Engineer: The target is a transcriptional regulator from Cyanobacteriota, possibly one domain of it.

Target sequence: MKEMKMPTSDSYRESLIESLKDAEHAGGFIGAILEEKDPEPALLRNAIRKVIEARIRMNALSESAKEHHEKLDKMLTESGGSEIYCLVELLEALGFKLEITVADPEWSADSESTDFGESELSPEPANL

Starting minibinder: DEEEEIEELGAAMFALYKEAKKKGDKKLAAKFLAHLDAVASGLVSVKRAKKILRRFYRILKKQ

A model of the two together, with the target as the first chain:
Amino acid sequence: MKEMKMPTSDSYRESLIESLKDAEHAGGFIGAILEEKDPEPALLRNAIRKVIEARIRMNALSESAKEHHEKLDKMLTESGGSEIYCLVELLEALGFKLEITVADPEWSADSESTDFGESELSPEPANL
Amino acid sequence: DEEEEIEELGAAMFALYKEAKKKGDKKLAAKFLAHLDAVASGLVSVKRAKKILRRFYRILKKQ
Repeated sequence: MKEMKMPTSDSYRESLIESLKDAEHAGGFIGAILEEKDPEPALLRNAIRKVIEARIRMNALSESAKEHHEKLDKMLTESGGSEIYCLVELLEALGFKLEITVADPEWSADSESTDFGESELSPEPANL
Repeated sequence: DEEEEIEELGAAMFALYKEAKKKGDKKLAAKFLAHLDAVASGLVSVKRAKKILRRFYRILKKQ
């Protein structure tokens, strides 16, 4: 008999953080919280902290991201992100849908300039 | 009781998350995981968790 219970914090947390190492998945994770209509105050801060932890474990948290996270985390502790949710609701009322997607590789690779022109770059090798 | 109920709701959410992953629907899996985490982190009430779970079932039924 398997006990289909909610995962424990230890094993569950490891699995969660591992899954958030996928950048597209992490963006959807945060975005899903932004869709909530009556969010509890700590939801957004919690989601962002988990994504930040995944980036730390990957050694992929830039100095800029760390600084912005520290500022935002403090604001979310105080406000819960009410202005952010208000914006999302306005956009949806106007007929838009806010989605968080992985940024253009050029933005993401800015910290390490590839010395190579982007006009030829093609991450997908000849699909052979 | 309420603690047991929230655990059962979380388990149901975990099952739906796994289902979304198996289908390869990455956006849906991320949505389910975010709400599962909110429940697992003790951040939502039983009432909220039930509302979320009903939403998940509704989404999957429309697929």

Analyst: Every structure and change in binding discussed here comes from computational prediction rather than measurement.

Engineer: What happens with isoleucine in place of Ala11, in the binder's first helix, and histidine in place of Leu43, in a loop?

Analyst: Predicted affinity decreases sharply, so the starting design remains the incumbent. Ala11 rests against the target's Lys5, and binder Leu43 against the target's Ala42, Leu43 and Asn46. The variant cannot be placed reliably on the target. Histidine may suit that partly hydrophobic patch poorly, but either mutation could be responsible.

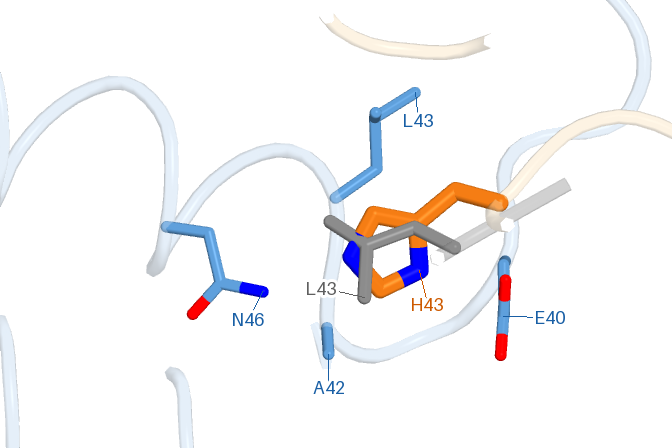
Histidine in place of binder Leu43, with the old side chain gray, the new one orange, and target Glu40, Ala42, Leu43 and Asn46 blue. Only one of the repeated predictions is pictured each time, with dashes for its possible hydrogen bonds; the discussion ignores those that don't recur across predictions.

Engineer: What about serine in place of Ala11, with phenylalanine in place of Leu33 in the second helix?

Analyst: That variant is expected to be a weaker binder. Position 11 trades contact with target Lys5 for a hydrogen bond to the backbone of Met6. Leu33 nestles against the target's Leu16, His25 and Phe29, whereas phenylalanine leaves Phe29 and reaches Tyr12, Ser15 and Ser19. The larger ring may fit less well despite its reach.

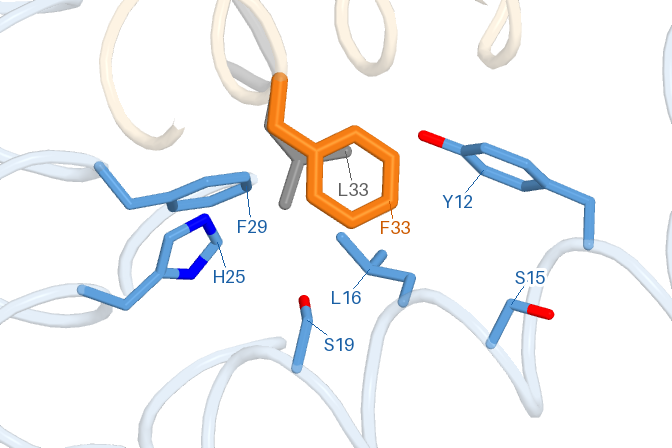
Phenylalanine in place of Leu33, near target Tyr12, Leu16, His25 and Phe29.

Engineer: And proline in place of Ala30, in the second helix, with lysine in place of Arg48, in the third?

Analyst: Predicted affinity increases, and this becomes the incumbent. Proline keeps alanine's contacts with target His25 and Gly28, and its rigid ring may be tolerated this early in a helix. Lysine preserves the salt bridges to target Glu36 and Glu40 and adds a hydrogen bond to the backbone of Asp38. Elsewhere, binder Tyr17 gains a hydrogen bond to target Ser19, while binder Arg55 loses its salt bridge. Neither mutation can be credited alone.

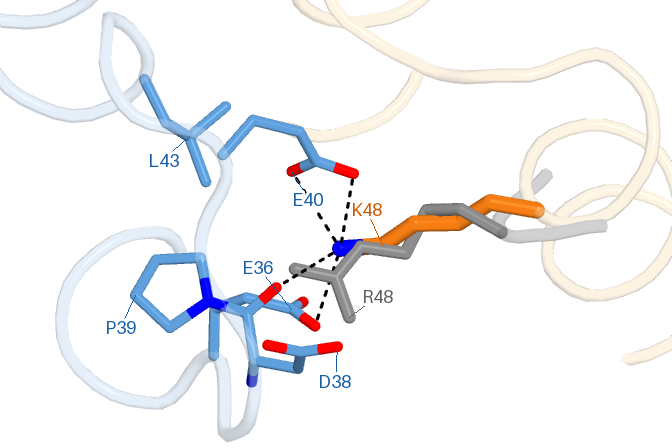
Lysine in place of Arg48, near target Glu36, Asp38 and Glu40.

Engineer: How does arginine in place of Glu7, in the first helix, fare with tyrosine in place of Leu33?

Analyst: The variant is predicted to bind more weakly than the incumbent. Arg7 makes fuller contact with target Met6. Tyrosine retains the target's Leu16 and Phe29, reaches Ser19 and hydrogen-bonds to the Leu16 backbone. However, binder Tyr17 loses its bond to Ser19, so the bulky ring may be crowding that spot.

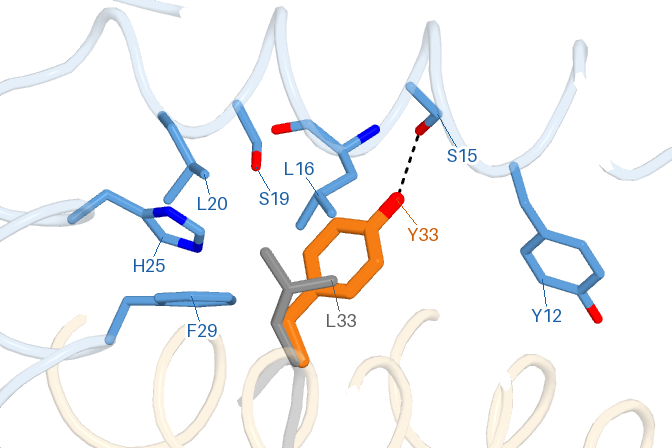
Tyrosine in place of Leu33, near target Leu16, Ser19 and Phe29.

Engineer: Suppose we have glutamate in place of Ser41, in the second helix, and glutamine in place of Lys48.

Analyst: Predicted affinity decreases. Glu41 exchanges serine's hydrogen bonds to target Asn46 and Lys50 for salt bridges to Arg13 and Lys50. Neutral Gln48 gives up the bridges to target Glu36 and Glu40 and only grazes Asp38. Losing a positive charge beside this acidic loop plausibly outweighs the new pairings.

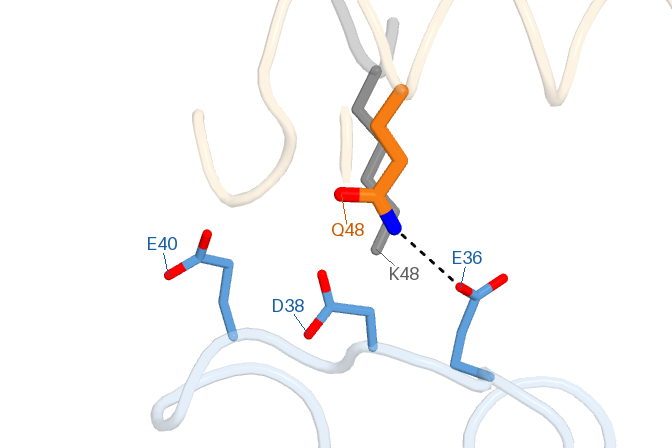
Glutamine in place of Lys48, near target Glu36, Asp38 and Glu40.

Engineer: What of glutamate in place of Ala29 and phenylalanine in place of Leu33, both in the second helix?

Analyst: This is expected to be a much weaker binder. Phenylalanine again abandons target Phe29, and binder Tyr17 loses its hydrogen bond. Glu29 leans on target His25, which alanine hardly reaches. Extra bulk or charge there may add to the cost.

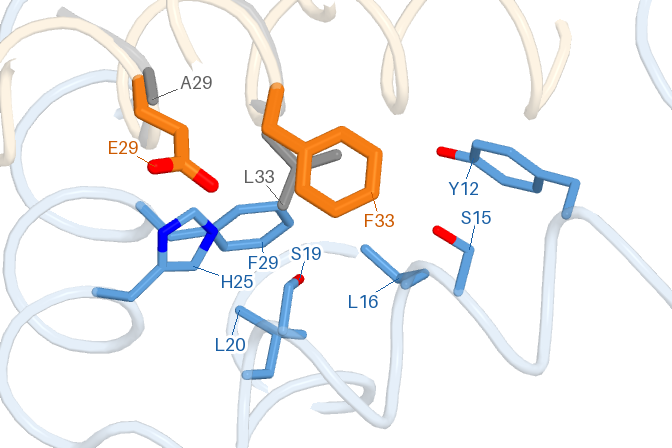
Phenylalanine in place of Leu33 and glutamate in place of Ala29, near target Leu16, His25 and Phe29.

Engineer: And histidine in place of Leu33, with isoleucine in place of Val44 in the loop after the second helix?

Analyst: The variant is predicted to bind more tightly, and both mutations carry forward. Like leucine, histidine sits against target Leu16 and Phe29, but it also contacts and hydrogen-bonds to His25. Ile44 touches target Glu40 just as valine does. A compact polar ring seems suited to this partly greasy, partly polar site, although isoleucine may contribute.

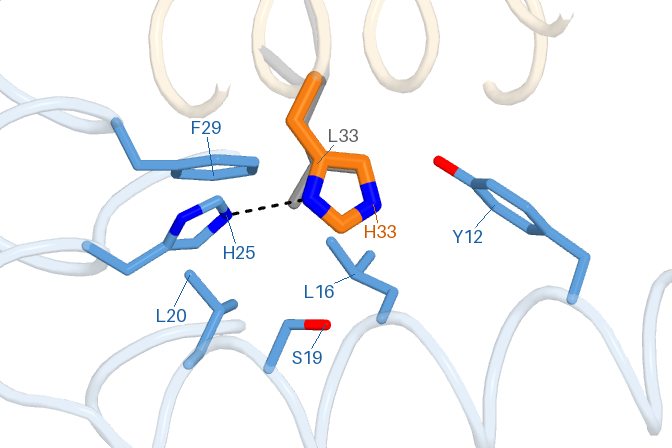
Histidine in place of Leu33, near target Leu16, His25 and Phe29.

Engineer: What follows from isoleucine in place of Gly10, in the first helix, and glutamine in place of His33?

Analyst: Predicted affinity is about the same, so the incumbent stays. Neither residue at position 10 has a lasting target contact. Glutamine keeps target Leu16 and Phe29 and hydrogen-bonds to both His25 and Ser19, suggesting that position 33 can do without a ring.

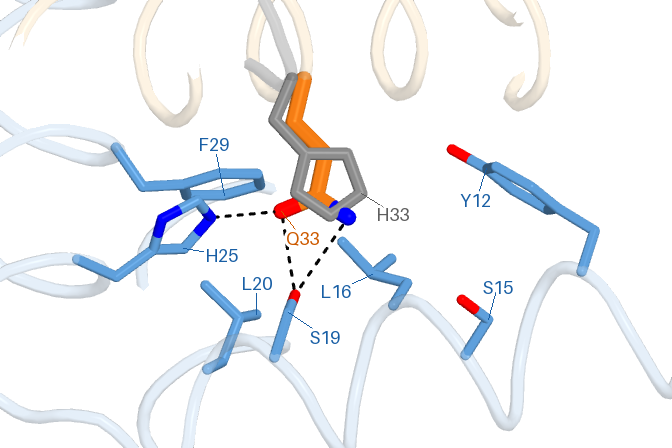
Glutamine in place of His33, near target Leu16, Ser19, His25 and Phe29.

Engineer: How about glutamine in place of Lys27 and leucine in place of His35, along the second helix?

Analyst: Predicted affinity decreases greatly. Lys27 forms a salt bridge with target Glu99, and His35 a hydrogen bond with target Glu36. Neither replacement holds a steady contact. A new bridge from binder Lys26 to target Glu24 apparently cannot make up for those losses.

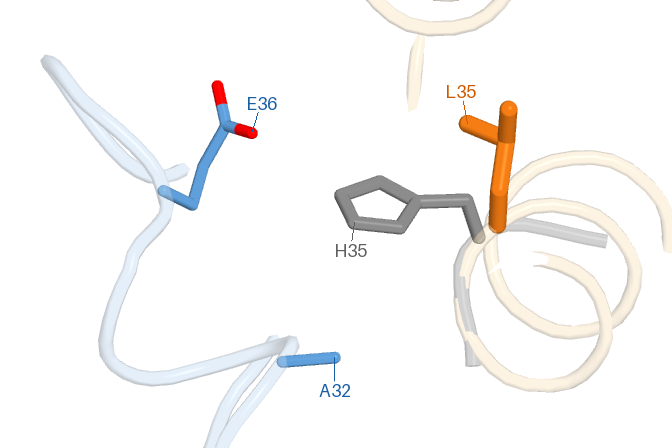
Leucine in place of His35, near target Ala32 and Glu36.

Engineer: And glycine in place of Ala29, with leucine in place of His33?

Analyst: That variant is predicted to bind far more weakly. Leucine contacts target Leu16, Leu20 and Phe29 but cannot supply the hydrogen bond to His25. Position 29 only brushes His25 either way, so any cost of glycine may come from loosening the helix.

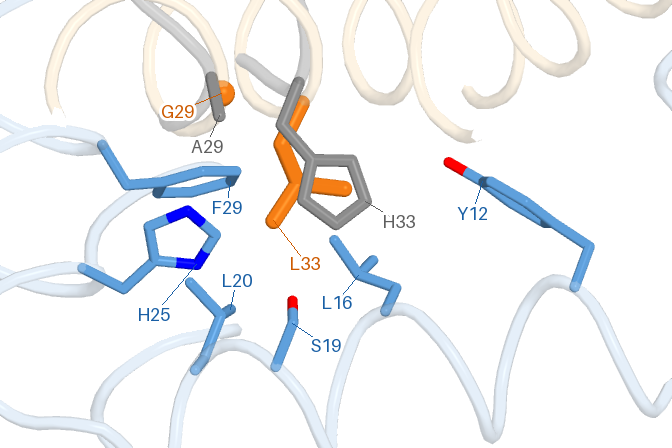
Leucine in place of His33 and glycine in place of Ala29, near target Leu16, Leu20, His25 and Phe29.

Engineer: Further along that helix, what about glutamate in place of Asp37 and valine in place of Ala38?

Analyst: It is expected to be a far weaker binder. Glutamate keeps the salt bridge to target Lys50 but loses Asp37's hydrogen bonds with Tyr12 and Asn46. Valine presses on target Leu43, which alanine scarcely meets. The binder shifts, and its Lys31 and His35 lose their bonds to target Glu35 and Glu36. The larger side chains may not fit the original arrangement.

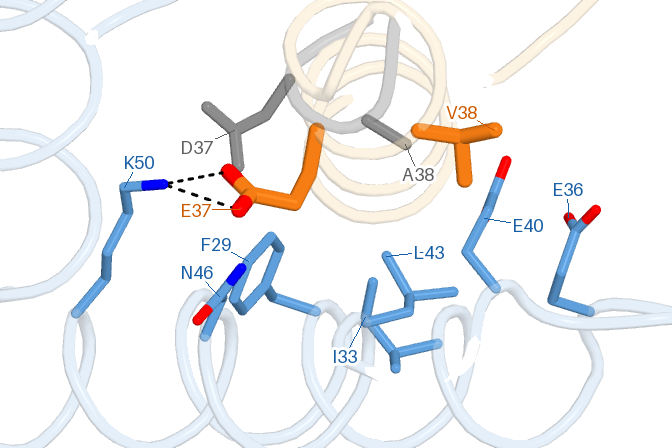
Glutamate in place of Asp37 and valine in place of Ala38, near target Phe29, Leu43, Asn46 and Lys50.

Engineer: In the same helix, take asparagine in place of Leu36 and arginine in place of Ala40.

Analyst: Predicted affinity increases, making this the incumbent. Both original residues lie against target Tyr12. Asparagine now hydrogen-bonds to it while arginine's long side chain lies against it, a pairing that may suit tyrosine's mixed polar and aromatic character. Binder Tyr17 also gains contact with target His25, and binder Lys26 a salt bridge to target Glu24.

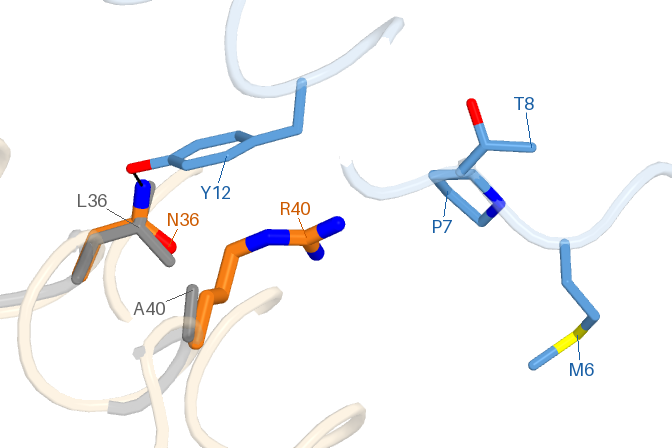
Arginine in place of Ala40 and asparagine in place of Leu36, near target Pro7, Thr8 and Tyr12.

Engineer: What happens with glutamate in place of Lys31, in the second helix, and leucine in place of Lys48?

Analyst: Predicted affinity decreases steeply. In the incumbent, Lys31 touches target Ala32 and pairs with Glu35, while Lys48 engages target Glu40 and the Asp38 backbone. No dependable arrangement emerges for the variant, so its contacts are unknown. Reversing one charge and removing another probably spoils the match to this acidic surface.

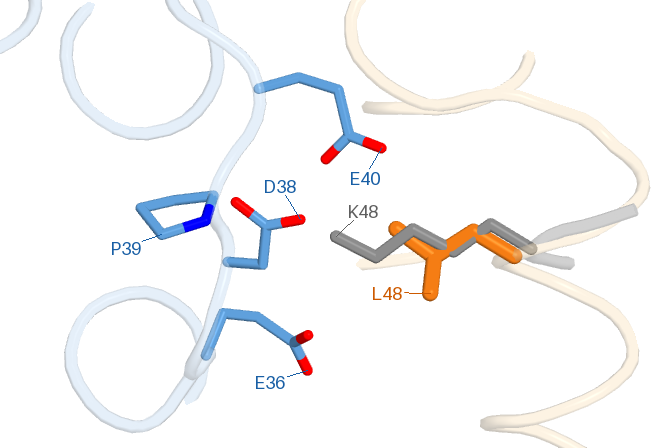
Leucine in place of Lys48, overlaid on the incumbent's pose, near target Glu36, Asp38 and Glu40.

Engineer: And leucine in place of Ala29, with asparagine in place of Arg55 in the third helix?

Analyst: The variant is predicted to bind much more weakly. Arg55 has regained its salt bridge to target Glu36 in the incumbent, and the shorter, neutral asparagine loses it. Leucine, like alanine, merely skims target His25, while contacts from binder Tyr17, Lys26 and Ile44 drop away. An earlier variant improves despite losing the Arg55 bridge, so position 29 may share the blame.

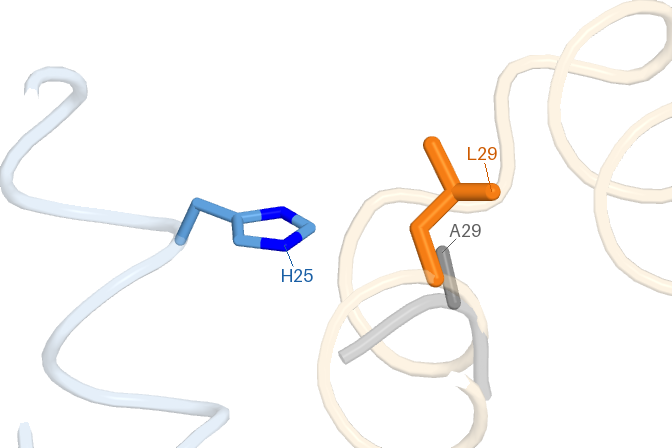
Leucine in place of Ala29, near target His25.

Engineer: What about alanine in place of Glu7 and lysine in place of Arg40?

Analyst: Predicted affinity is essentially unchanged, and the incumbent is kept. Position 7 has no persistent target contact with either residue. Lysine lies against target Tyr12 as arginine does, so either long, positive side chain seems to serve.

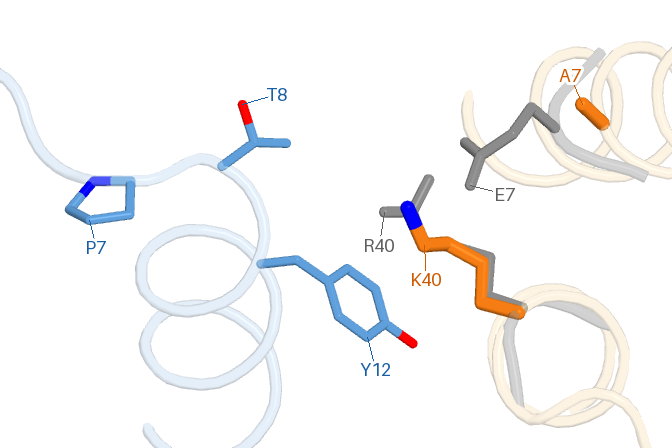
Lysine in place of Arg40 and alanine in place of Glu7, with target Pro7, Thr8 and Tyr12.

Engineer: And tyrosine in place of Pro30, with asparagine in place of Lys48?

Analyst: This is expected to be a weaker binder. Tyrosine keeps proline's contacts with target His25 and Gly28 and adds Glu24, but binder His33 loses touch with target Phe29. Asn48 hydrogen-bonds to target Glu40 without lysine's salt bridge or its bond to the Asp38 backbone. Either the added bulk or the missing charge could explain the decline.

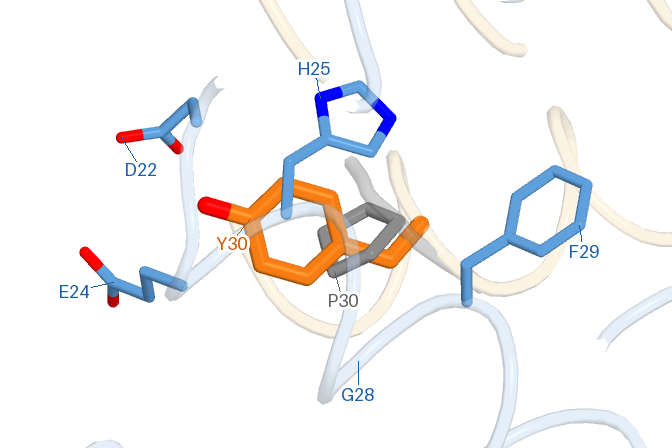
Tyrosine in place of Pro30, near target Glu24, His25, Gly28 and Phe29.

Engineer: Which design comes out best overall?

Analyst: The incumbent carrying Pro30, His33, Asn36, Arg40, Ile44 and Lys48. It is predicted to bind far more tightly than the starting design, with a confidently modelled interface.

Final sequence: DEEEEIEELGAAMFALYKEAKKKGDKKLAPKFHAHNDAVRSGLISVKKAKKILRRFYRILKKQ

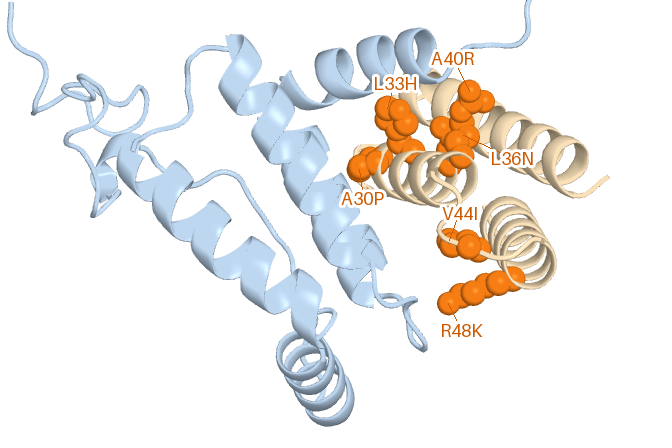
The final complex, with the target pale blue, the binder pale orange and side chains that differ from the start as orange spheres.

Engineer: So what does this target want from a binder?

Analyst: The predictions favor an interface carried mainly by the binder's second helix, though paired mutations make each position's role an inference. Position 33 does best with histidine or glutamine, which touch target Leu16 and Phe29 while hydrogen-bonding to His25. Target Tyr12 is well served by a hydrogen-bonding side chain at 36 and arginine or lysine at 40. A short aspartate at 37 links the target's Tyr12, Asn46 and Lys50. Compact residues suit binder positions 29, 30 and 38, and leucine at 43 covers the patch around target Ala42 and Leu43.

Around that core, the predictions favor positive side chains at 27, 31, 48 and 55, and a hydrogen-bond donor at 35, facing the target's glutamates. They argue against removing or reversing those charges, placing phenylalanine or tyrosine at 33, replacing Ala29, or enlarging 37 and 38 together.